# Changing a nanobody against YoeB, step by step

An aspartate sits in a loop of the target, its negative charge set between a glycine and a leucine. Elsewhere in the same site are strands bearing hydrophobic side chains, the start of a helix and an aromatic-rich tail. The protein is the putative mRNA interferase YoeB from Burkholderiales, possibly just one domain of it, and the binder is a 118-residue nanobody.

Target sequence: MTQKKKAKNKAAVASNCKVAWSDHAWDDYLYWQKHNLAIVGEINGLIEEISRDPFRGTGKPEALRGDLTGFWSRRITKEDRLVYIVMEGVIHVMACRFHYE

Starting nanobody: EVQLVESGGGLVQPGGSLRLSCAASGYSVSKLALGWYRQAPGKGREFVAAIYELDITSYADSVKGRFTISRDNSKNTVYLQMNSLRAEDTAVYYCAARRHSSFRFSYWGQGTQVTVSS

A model of the two together, with the target as the first chain:
Amino acid sequence: MTQKKKAKNKAAVASNCKVAWSDHAWDDYLYWQKHNLAIVGEINGLIEEISRDPFRGTGKPEALRGDLTGFWSRRITKEDRLVYIVMEGVIHVMACRFHYE
Amino acid sequence: EVQLVESGGGLVQPGGSLRLSCAASGYSVSKLALGWYRQAPGKGREFVAAIYELDITSYADSVKGRFTISRDNSKNTVYLQMNSLRAEDTAVYYCAARRHSSFRFSYWGQGTQVTVSS
Repeated sequence: MTQKKKAKNKAAVASNCKVAWSDHAWDDYLYWQKHNLAIVGEINGLIEEISRDPFRGTGKPEALRGDLTGFWSRRITKEDRLVYIVMEGVIHVMACRFHYE
Repeated sequence: EVQLVESGGGLVQPGGSLRLSCAASGYSVSKLALGWYRQAPGKGREFVAAIYELDITSYADSVKGRFTISRDNSKNTVYLQMNSLRAEDTAVYYCAARRHSSFRFSYWGQGTQVTVSS
């Protein structure tokens, strides 16, 4: 992703802060709501940070590679990652439990 | 149990096109992430394209602009439209899928041969 495209995506999210959940990510989120509310709080905090800057912040933001090209991750716990992609001003959360390795 | 069957491979001239199909059974393609990988003789398996929930797509740099992945939920089938084919696209193409319990592709078809040769 080019620097110009990153700047455009950042501005779009800042002006239209919407979050969409894939079915997989929503199931992960419901798992945490049932089993560990502290993790829900961590996820919510990361999403708040992503709404301000999708590419910088806590959780060691990392652009993913291979079959996950275009996605980003942030660390939730030692074992868990928040996987997301920002498109057209929307934060698409694709997973929030376990990690890709 | 997810089962995947590829079709549509064949012999084509450079610059030509092919459309690969991956028919899924045992699970709805609307609930899966599905992708295509390829393997040329003597080389490792290479990511080609994937389609995720919400129709979010990802492509290897080597195929961007030439290949398009799509999904038809009514036929429980995923397609790979391959345009502007080159000799280096010659490989066995595999359809792959994952369920919600894994973020990595773990179900694989048998593969379909694509040969780009004049």

Every structure and binding effect here comes from a model, and none is an experimental result. Residues are numbered sequentially along each chain, without an antibody numbering scheme. Each step is compared with the parent sequence, meaning the best design so far. The first parent is the starting nanobody, which the model cannot place reliably on the target.

## Step 1: S to R at position 101

Changing S to R at position 101, in CDR3, is predicted to be harmless but no help. A long, positive side chain replaces a small polar one, and the binder's placement remains uncertain, leaving no contacts to interpret. The parent sequence stays.

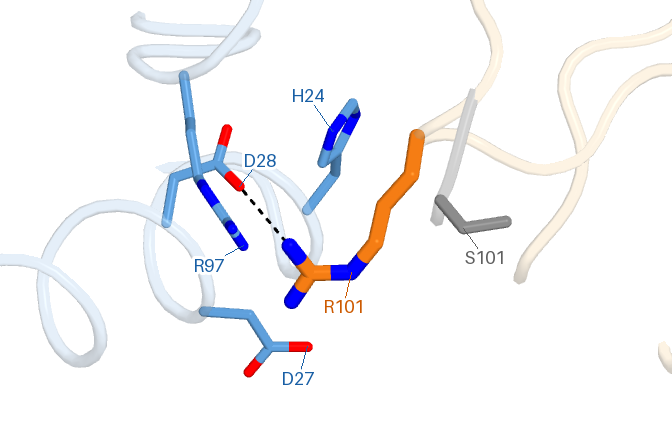
S to R at position 101 with target H24, D27, D28 and R97; in close-ups, the old side chain is gray, the new one orange and the target's residues blue. These views use one predicted model apiece and draw its polar contacts as dashes; a bond that most other predictions lack is treated as absent in the text.

## Step 2: S to R at position 102

One residue along CDR3, S to R at position 102 outperforms the parent in silico. The nanobody now settles into a defined pose, yet its R102 has no consistent partner on the target, so direct contacts do not explain the gain. R102 is carried forward.

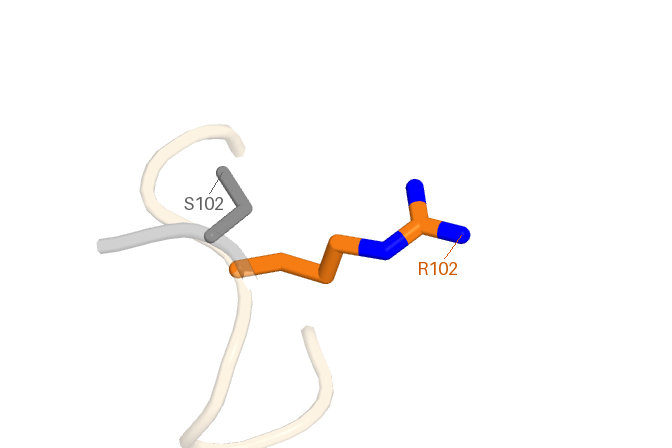
S to R at position 102, with no target residue near enough to draw.

## Step 3: Y to S at position 52

In CDR2, Y to S at position 52 is predicted to destabilize the complex severely. The tyrosine hydrogen-bonds to the backbone of target D67 and rests against target L68 and F71. With serine, the model loses the pose. Serine keeps a hydroxyl but has neither the ring nor the reach, which probably leaves a gap beside this loop. Y52 stays.

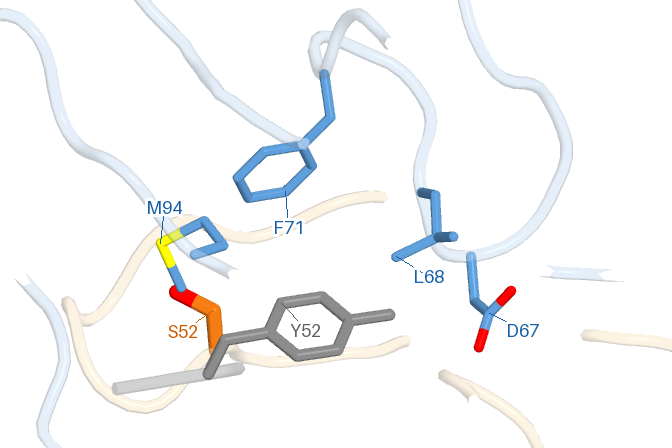
Y to S at position 52 with target D67, L68, F71 and M94.

## Step 4: S to H at position 58 and H to Q at position 100

Together, S to H at position 58 and H to Q at position 100 are predicted to be very harmful. In the parent, S58 of CDR2 hydrogen-bonds to the backbone of target T69, and the backbone of H100 in CDR3 bonds to target H24. The variant has no dependable placement. Histidine may be too bulky for the serine's spot, but the two effects cannot be separated. Both changes are dropped.

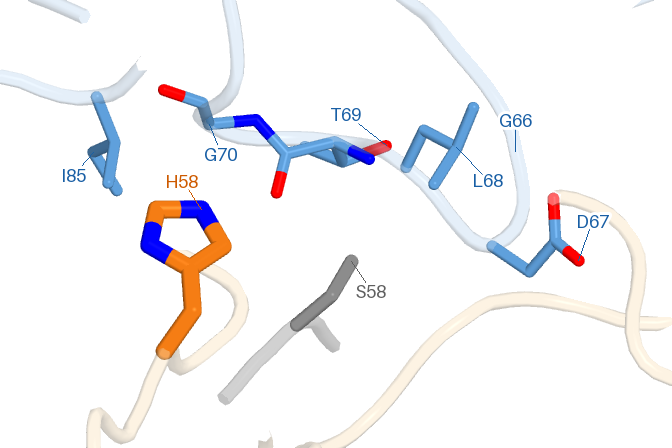
S to H at position 58 beside the target loop from G66 to G70, with target I85.

## Step 5: I to F at position 56

I to F at position 56, in CDR2, is expected to reduce affinity sharply. The isoleucine nestles among target F71, I85, M87, H92 and M94, a largely hydrophobic patch built mostly from strands. Phenylalanine is hydrophobic too, yet the binder no longer finds a reliable pose. A large, flat ring probably cannot fit where the compact, branched side chain does. I56 stays.

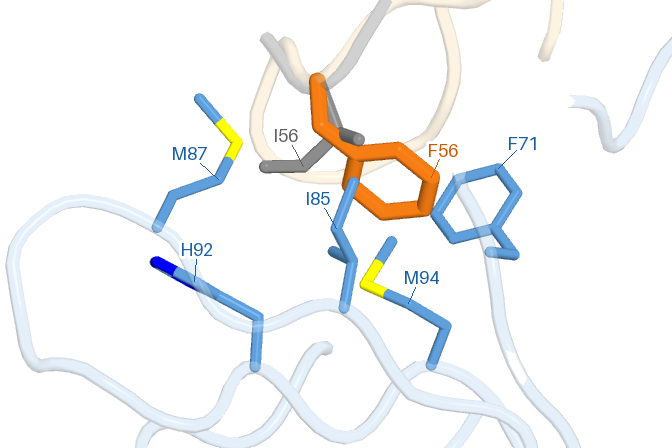
I to F at position 56, laid onto the parent's pose, with target F71, I85, M87, H92 and M94.

## Step 6: R to K at position 98

A conservative change in CDR3, R to K at position 98, outperforms the parent by a wide margin in silico. Neither side chain holds a lasting contact with the target here, so the contacts offer no explanation. Lysine keeps the charge with a smaller tip and might suit the binder's own loop better, though that is a guess. K98 joins the parent sequence.

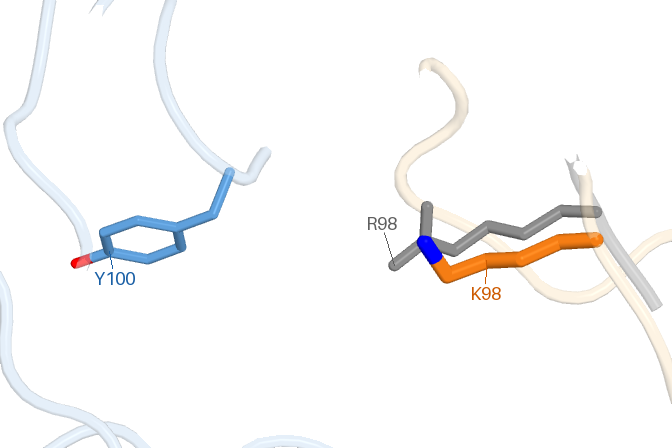
R to K at position 98 with target Y100.

## Step 7: S to R at position 101, on the updated parent

On this background, S to R at position 101 is predicted to be harmful. The serine only grazes target H24, and the arginine only grazes target R97, although binder E53 gains a hydrogen bond and packing with target H24. A long, positive side chain with no real partner, near another arginine, may be a liability. The neutral result in step 1 could simply reflect the lack of a pose to disturb. The change is dropped.

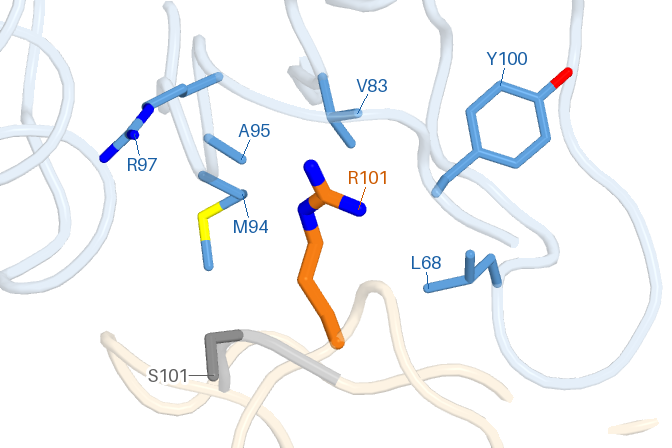
S to R at position 101, with the old binder laid onto the new pose, among target L68, V83, M94, A95, R97 and Y100.

## Step 8: L to R at position 54

L to R at position 54, in CDR2, is predicted to be harmless, performing about as well as the parent. Leucine lies against target S22 and H92. Arginine keeps the S22 contact and exchanges packing on H92 for a hydrogen bond to it, apparently an even trade. With nothing gained, L54 stays.

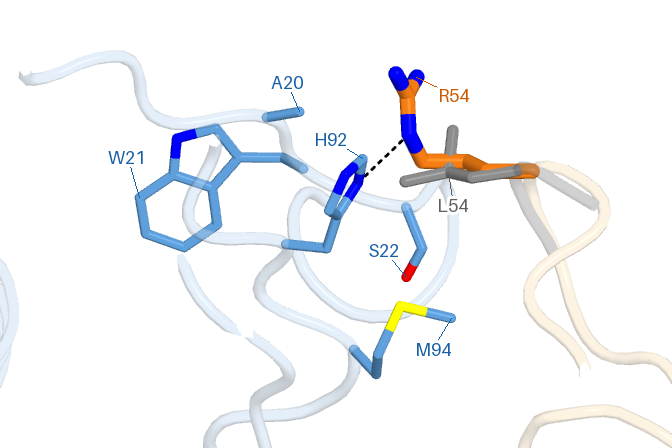
L to R at position 54 with target A20, W21, S22, H92 and M94.

## Step 9: E to D at position 53

Shortening a CDR2 side chain, E to D at position 53, is predicted to destabilize the complex strongly. The glutamate touches and hydrogen-bonds to target S22, and also bonds to the backbone of target D23 and H24 at the start of a helix. Exposed backbone NH groups at helix starts often welcome a carboxylate, which may offset the nearby negative charge of D23.

Aspartate still touches S22 and bonds to the D23 backbone, but it loses the hydrogen bonds to S22 and H24 while staying near the like charge. Binder L54 also slips off target H92. Glutamate's extra carbon seems to supply necessary reach, and E53 stays.

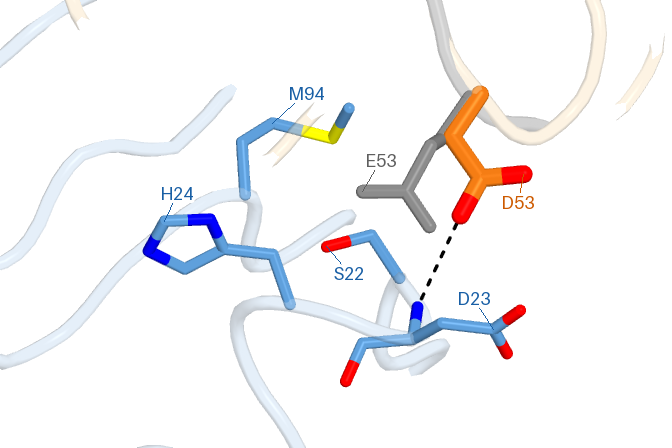
E to D at position 53 with target S22, D23, H24 and M94.

## Step 10: Y to R at position 52 and L to F at position 54

The pairing of Y to R at position 52 with L to F at position 54 underperforms badly in silico. R52 keeps the bond to the target's D67 backbone, adds a salt bridge to D67, and touches F71 and M94 where tyrosine touched L68 and F71. F54 extends the leucine's contacts to target A20 and W21. Binder A50 and K98 also engage target D67, and binder S58 leans against target T69.

Against these gains, binder Y37 loses its hydrogen bond to target D67, and binder E53 loses its bonds to target S22 and the H24 backbone. Those losses may outweigh the new contacts, but this step cannot assign them to either change. Neither is kept.

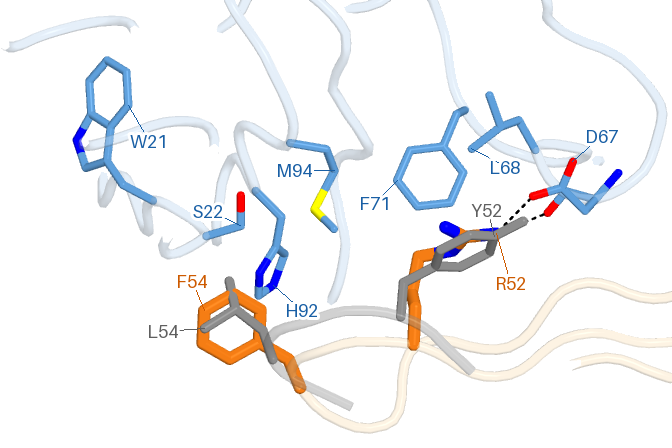
Y to R at position 52 and L to F at position 54 with target W21, S22, D67, L68, F71, H92 and M94.

## Step 11: E to R at position 53

Reversing the charge with E to R at position 53 is expected to reduce affinity greatly. Arginine might seem a natural partner for target D23, but the model can no longer place the binder with confidence. Arginine cannot accept hydrogen bonds from backbone NH groups as glutamate does. Taken with step 9, this suggests that the helix start needs an acceptor of the right length. E53 stays.

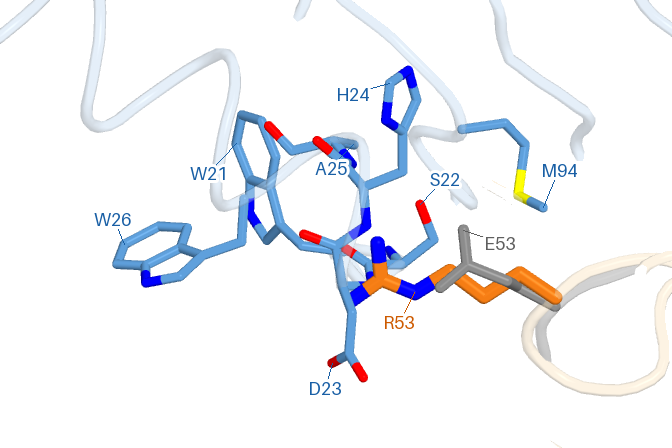
E to R at position 53, laid onto the parent's pose, with target W21 through W26 and M94.

## Step 12: L to F at position 54

On its own, L to F at position 54 is predicted to be harmful. The ring again adds target A20 and W21 to the leucine's contacts with S22 and H92. In CDR3, K98 and R102 gain salt bridges to target D67 and D28 respectively, and S101 bonds to the backbone of target M94.

However, binder E53 loses its bond to the target's H24 backbone, binder I56 leaves target M94, and binder F103 leaves target Y100. The rigid ring may displace its neighbors in a way that flexible arginine does not. The penalty is milder than in step 10, hinting that R52 adds harm there. L54 stays.

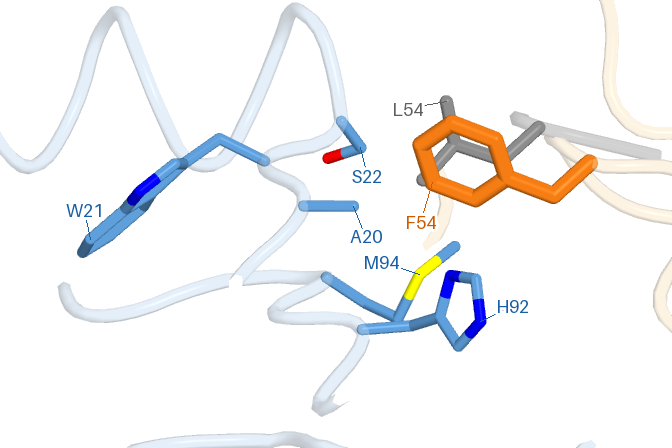
L to F at position 54 with target A20, W21, S22, H92 and M94.

## Step 13: Y to H at position 52 and S to V at position 101

Combining Y to H at position 52 with S to V at position 101 is expected to enhance affinity. Histidine still meets target F71, gives up L68, and hydrogen-bonds to D67 itself, where tyrosine bonded to its backbone. Valine sits against target L68, F71 and M94, whereas serine only brushed H24. A small hydrophobic side chain plausibly suits that greasy surface better than serine or arginine.

Elsewhere, binder A50 meets target D67, and binder E53 trades its bond to target S22 for bonding and packing with H24. Binder Y37 loses target D67, and binder F103 loses target Y100. The credit belongs to the pair, and both changes enter the parent sequence.

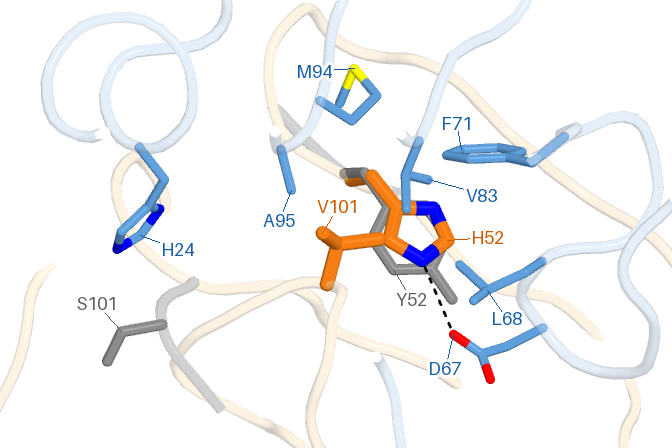
Y to H at position 52 and S to V at position 101 with target H24, D67, L68, F71, V83, M94 and A95.

## Step 14: H to A at position 52

Trimming the side chain with H to A at position 52 is predicted to be very harmful. Alanine still touches target F71 but cannot hydrogen-bond to D67. The rest of CDR2 shifts: E53 loses its packing on target S22 and its bond to the D23 backbone, moving away from that charge and onto M94. Binder L54 reaches target M87, and binder S58 bonds to the target's G66 backbone. As with serine, a small residue seems unable to hold this loop in place. H52 stays.

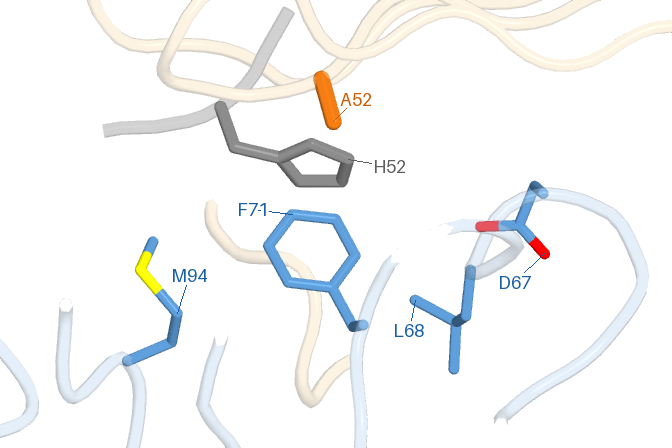
H to A at position 52 with target D67, L68, F71 and M94.

## Step 15: H to R at position 52

H to R at position 52 also falls far short, heavily underperforming the parent in silico. Arginine forms a salt bridge with target D67, bonds to its backbone, and touches F71 and M94. Binder E53 regains its bond to target S22, but binder V101 loses target F71. The contacts alone do not explain so large a drop, though a long, charged side chain may crowd this hydrophobic area. The tyrosine and histidine results point toward a ring that can hydrogen-bond. H52 stays.

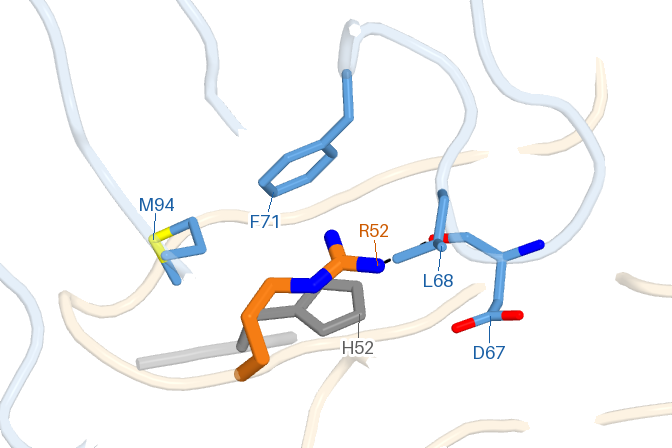
H to R at position 52 with target D67, L68, F71 and M94.

## Step 16: S to L at position 58 and R to Y at position 102

Made together, S to L at position 58 and R to Y at position 102 are predicted to destabilize the complex. Leucine replaces the serine's hydrogen bonds to the backbone of target D67 and T69 with nonpolar contacts to L68, T69 and F71. In this parent, R102 lies along target F98 and Y100 and shares a backbone hydrogen bond with target E101. Tyrosine instead bonds to the backbone of target R81, R97 and F98, and nestles against V83, A95, F98, H99 and Y100.

Meanwhile, binder A50 leaves target D67 and binder V101 leaves target M94. The broader packing apparently fails to repay the losses, though either change could be responsible. Both are dropped.

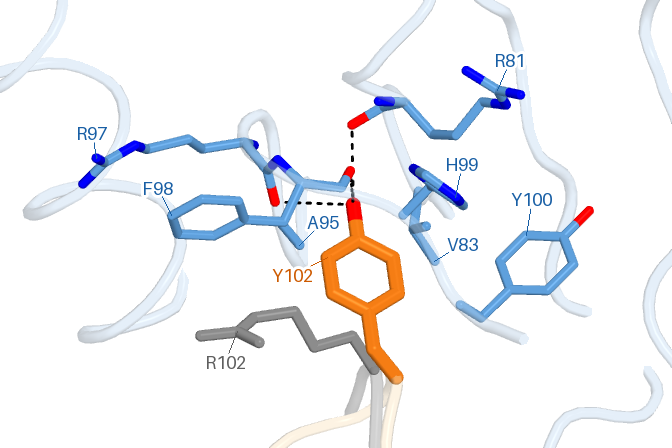
R to Y at position 102 with target R81, V83, A95 and R97 through Y100.

## Step 17: F to L at position 105

In CDR3, F to L at position 105 is expected to reduce affinity. Phenylalanine presses against target D67, which leucine scarcely reaches. Binder H52 also loses its bond to D67, while binder I56 and V101 lose target M94 and F71 respectively. The larger ring probably supports the target loop where the other binder residues can meet it. F105 stays.

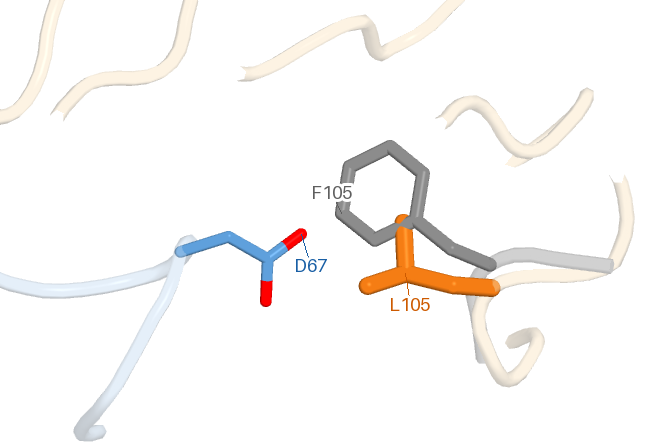
F to L at position 105 with target D67.

## Step 18: S to G at position 58

S to G at position 58 underperforms the parent in silico. Serine hydrogen-bonds to the backbone of target D67 and T69, while glycine keeps no steady hold on the target. This single change supports a role for the hydroxyl, though glycine's flexibility could also contribute. It fits the earlier paired changes, both of which remove this serine. S58 stays.

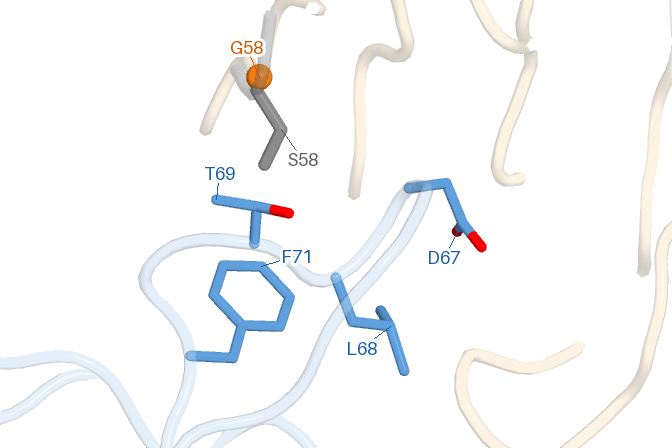
S to G at position 58 with target D67, L68, T69 and F71.

## The resulting design

The best design is the one from step 13. It far outperforms the start in silico and has a confidently predicted interface. It carries Y to H at position 52, R to K at position 98, S to V at position 101 and S to R at position 102.

Final nanobody: EVQLVESGGGLVQPGGSLRLSCAASGYSVSKLALGWYRQAPGKGREFVAAIHELDITSYADSVKGRFTISRDNSKNTVYLQMNSLRAEDTAVYYCAAKRHVRFRFSYWGQGTQVTVSS

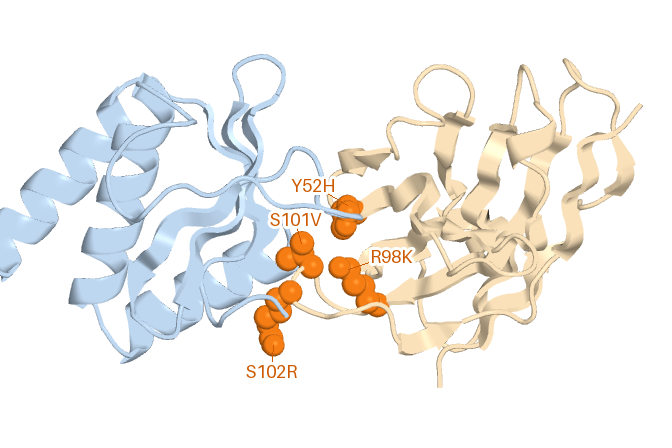
The whole final complex, with the target pale blue, the binder pale orange and the side chains that differ from the start as orange spheres.

## What this target wants from a binder

The predictions favor surrounding target D67. In the final model, binder H52 hydrogen-bonds to it, K98 forms a salt bridge, and F47, A50 and F105 sit against it. Position 52 does best with a ring that can hydrogen-bond, position 58 with a small hydroxyl for the loop's backbone, and position 105 with phenylalanine over leucine. Lysine is preferred to arginine at position 98, although its advantage appears before the salt bridge does.

On the hydrophobic surface around target F71 and M94, the predictions favor compact, branched side chains: isoleucine at binder position 56 and valine at 101, the latter tested only alongside H52. At the helix start, target S22 to H24, they favor glutamate at position 53, with leucine or arginine beside it at 54. Binder R102 lies along the target's aromatic tail.

The changes to avoid are small residues or arginine at position 52, aspartate or arginine at 53, phenylalanine at 54 or 56, arginine at 101, and loss of the serine at 58. Extra contacts and salt bridges often come with worse predictions here, so the models favor side chains that fit without dislodging their neighbors.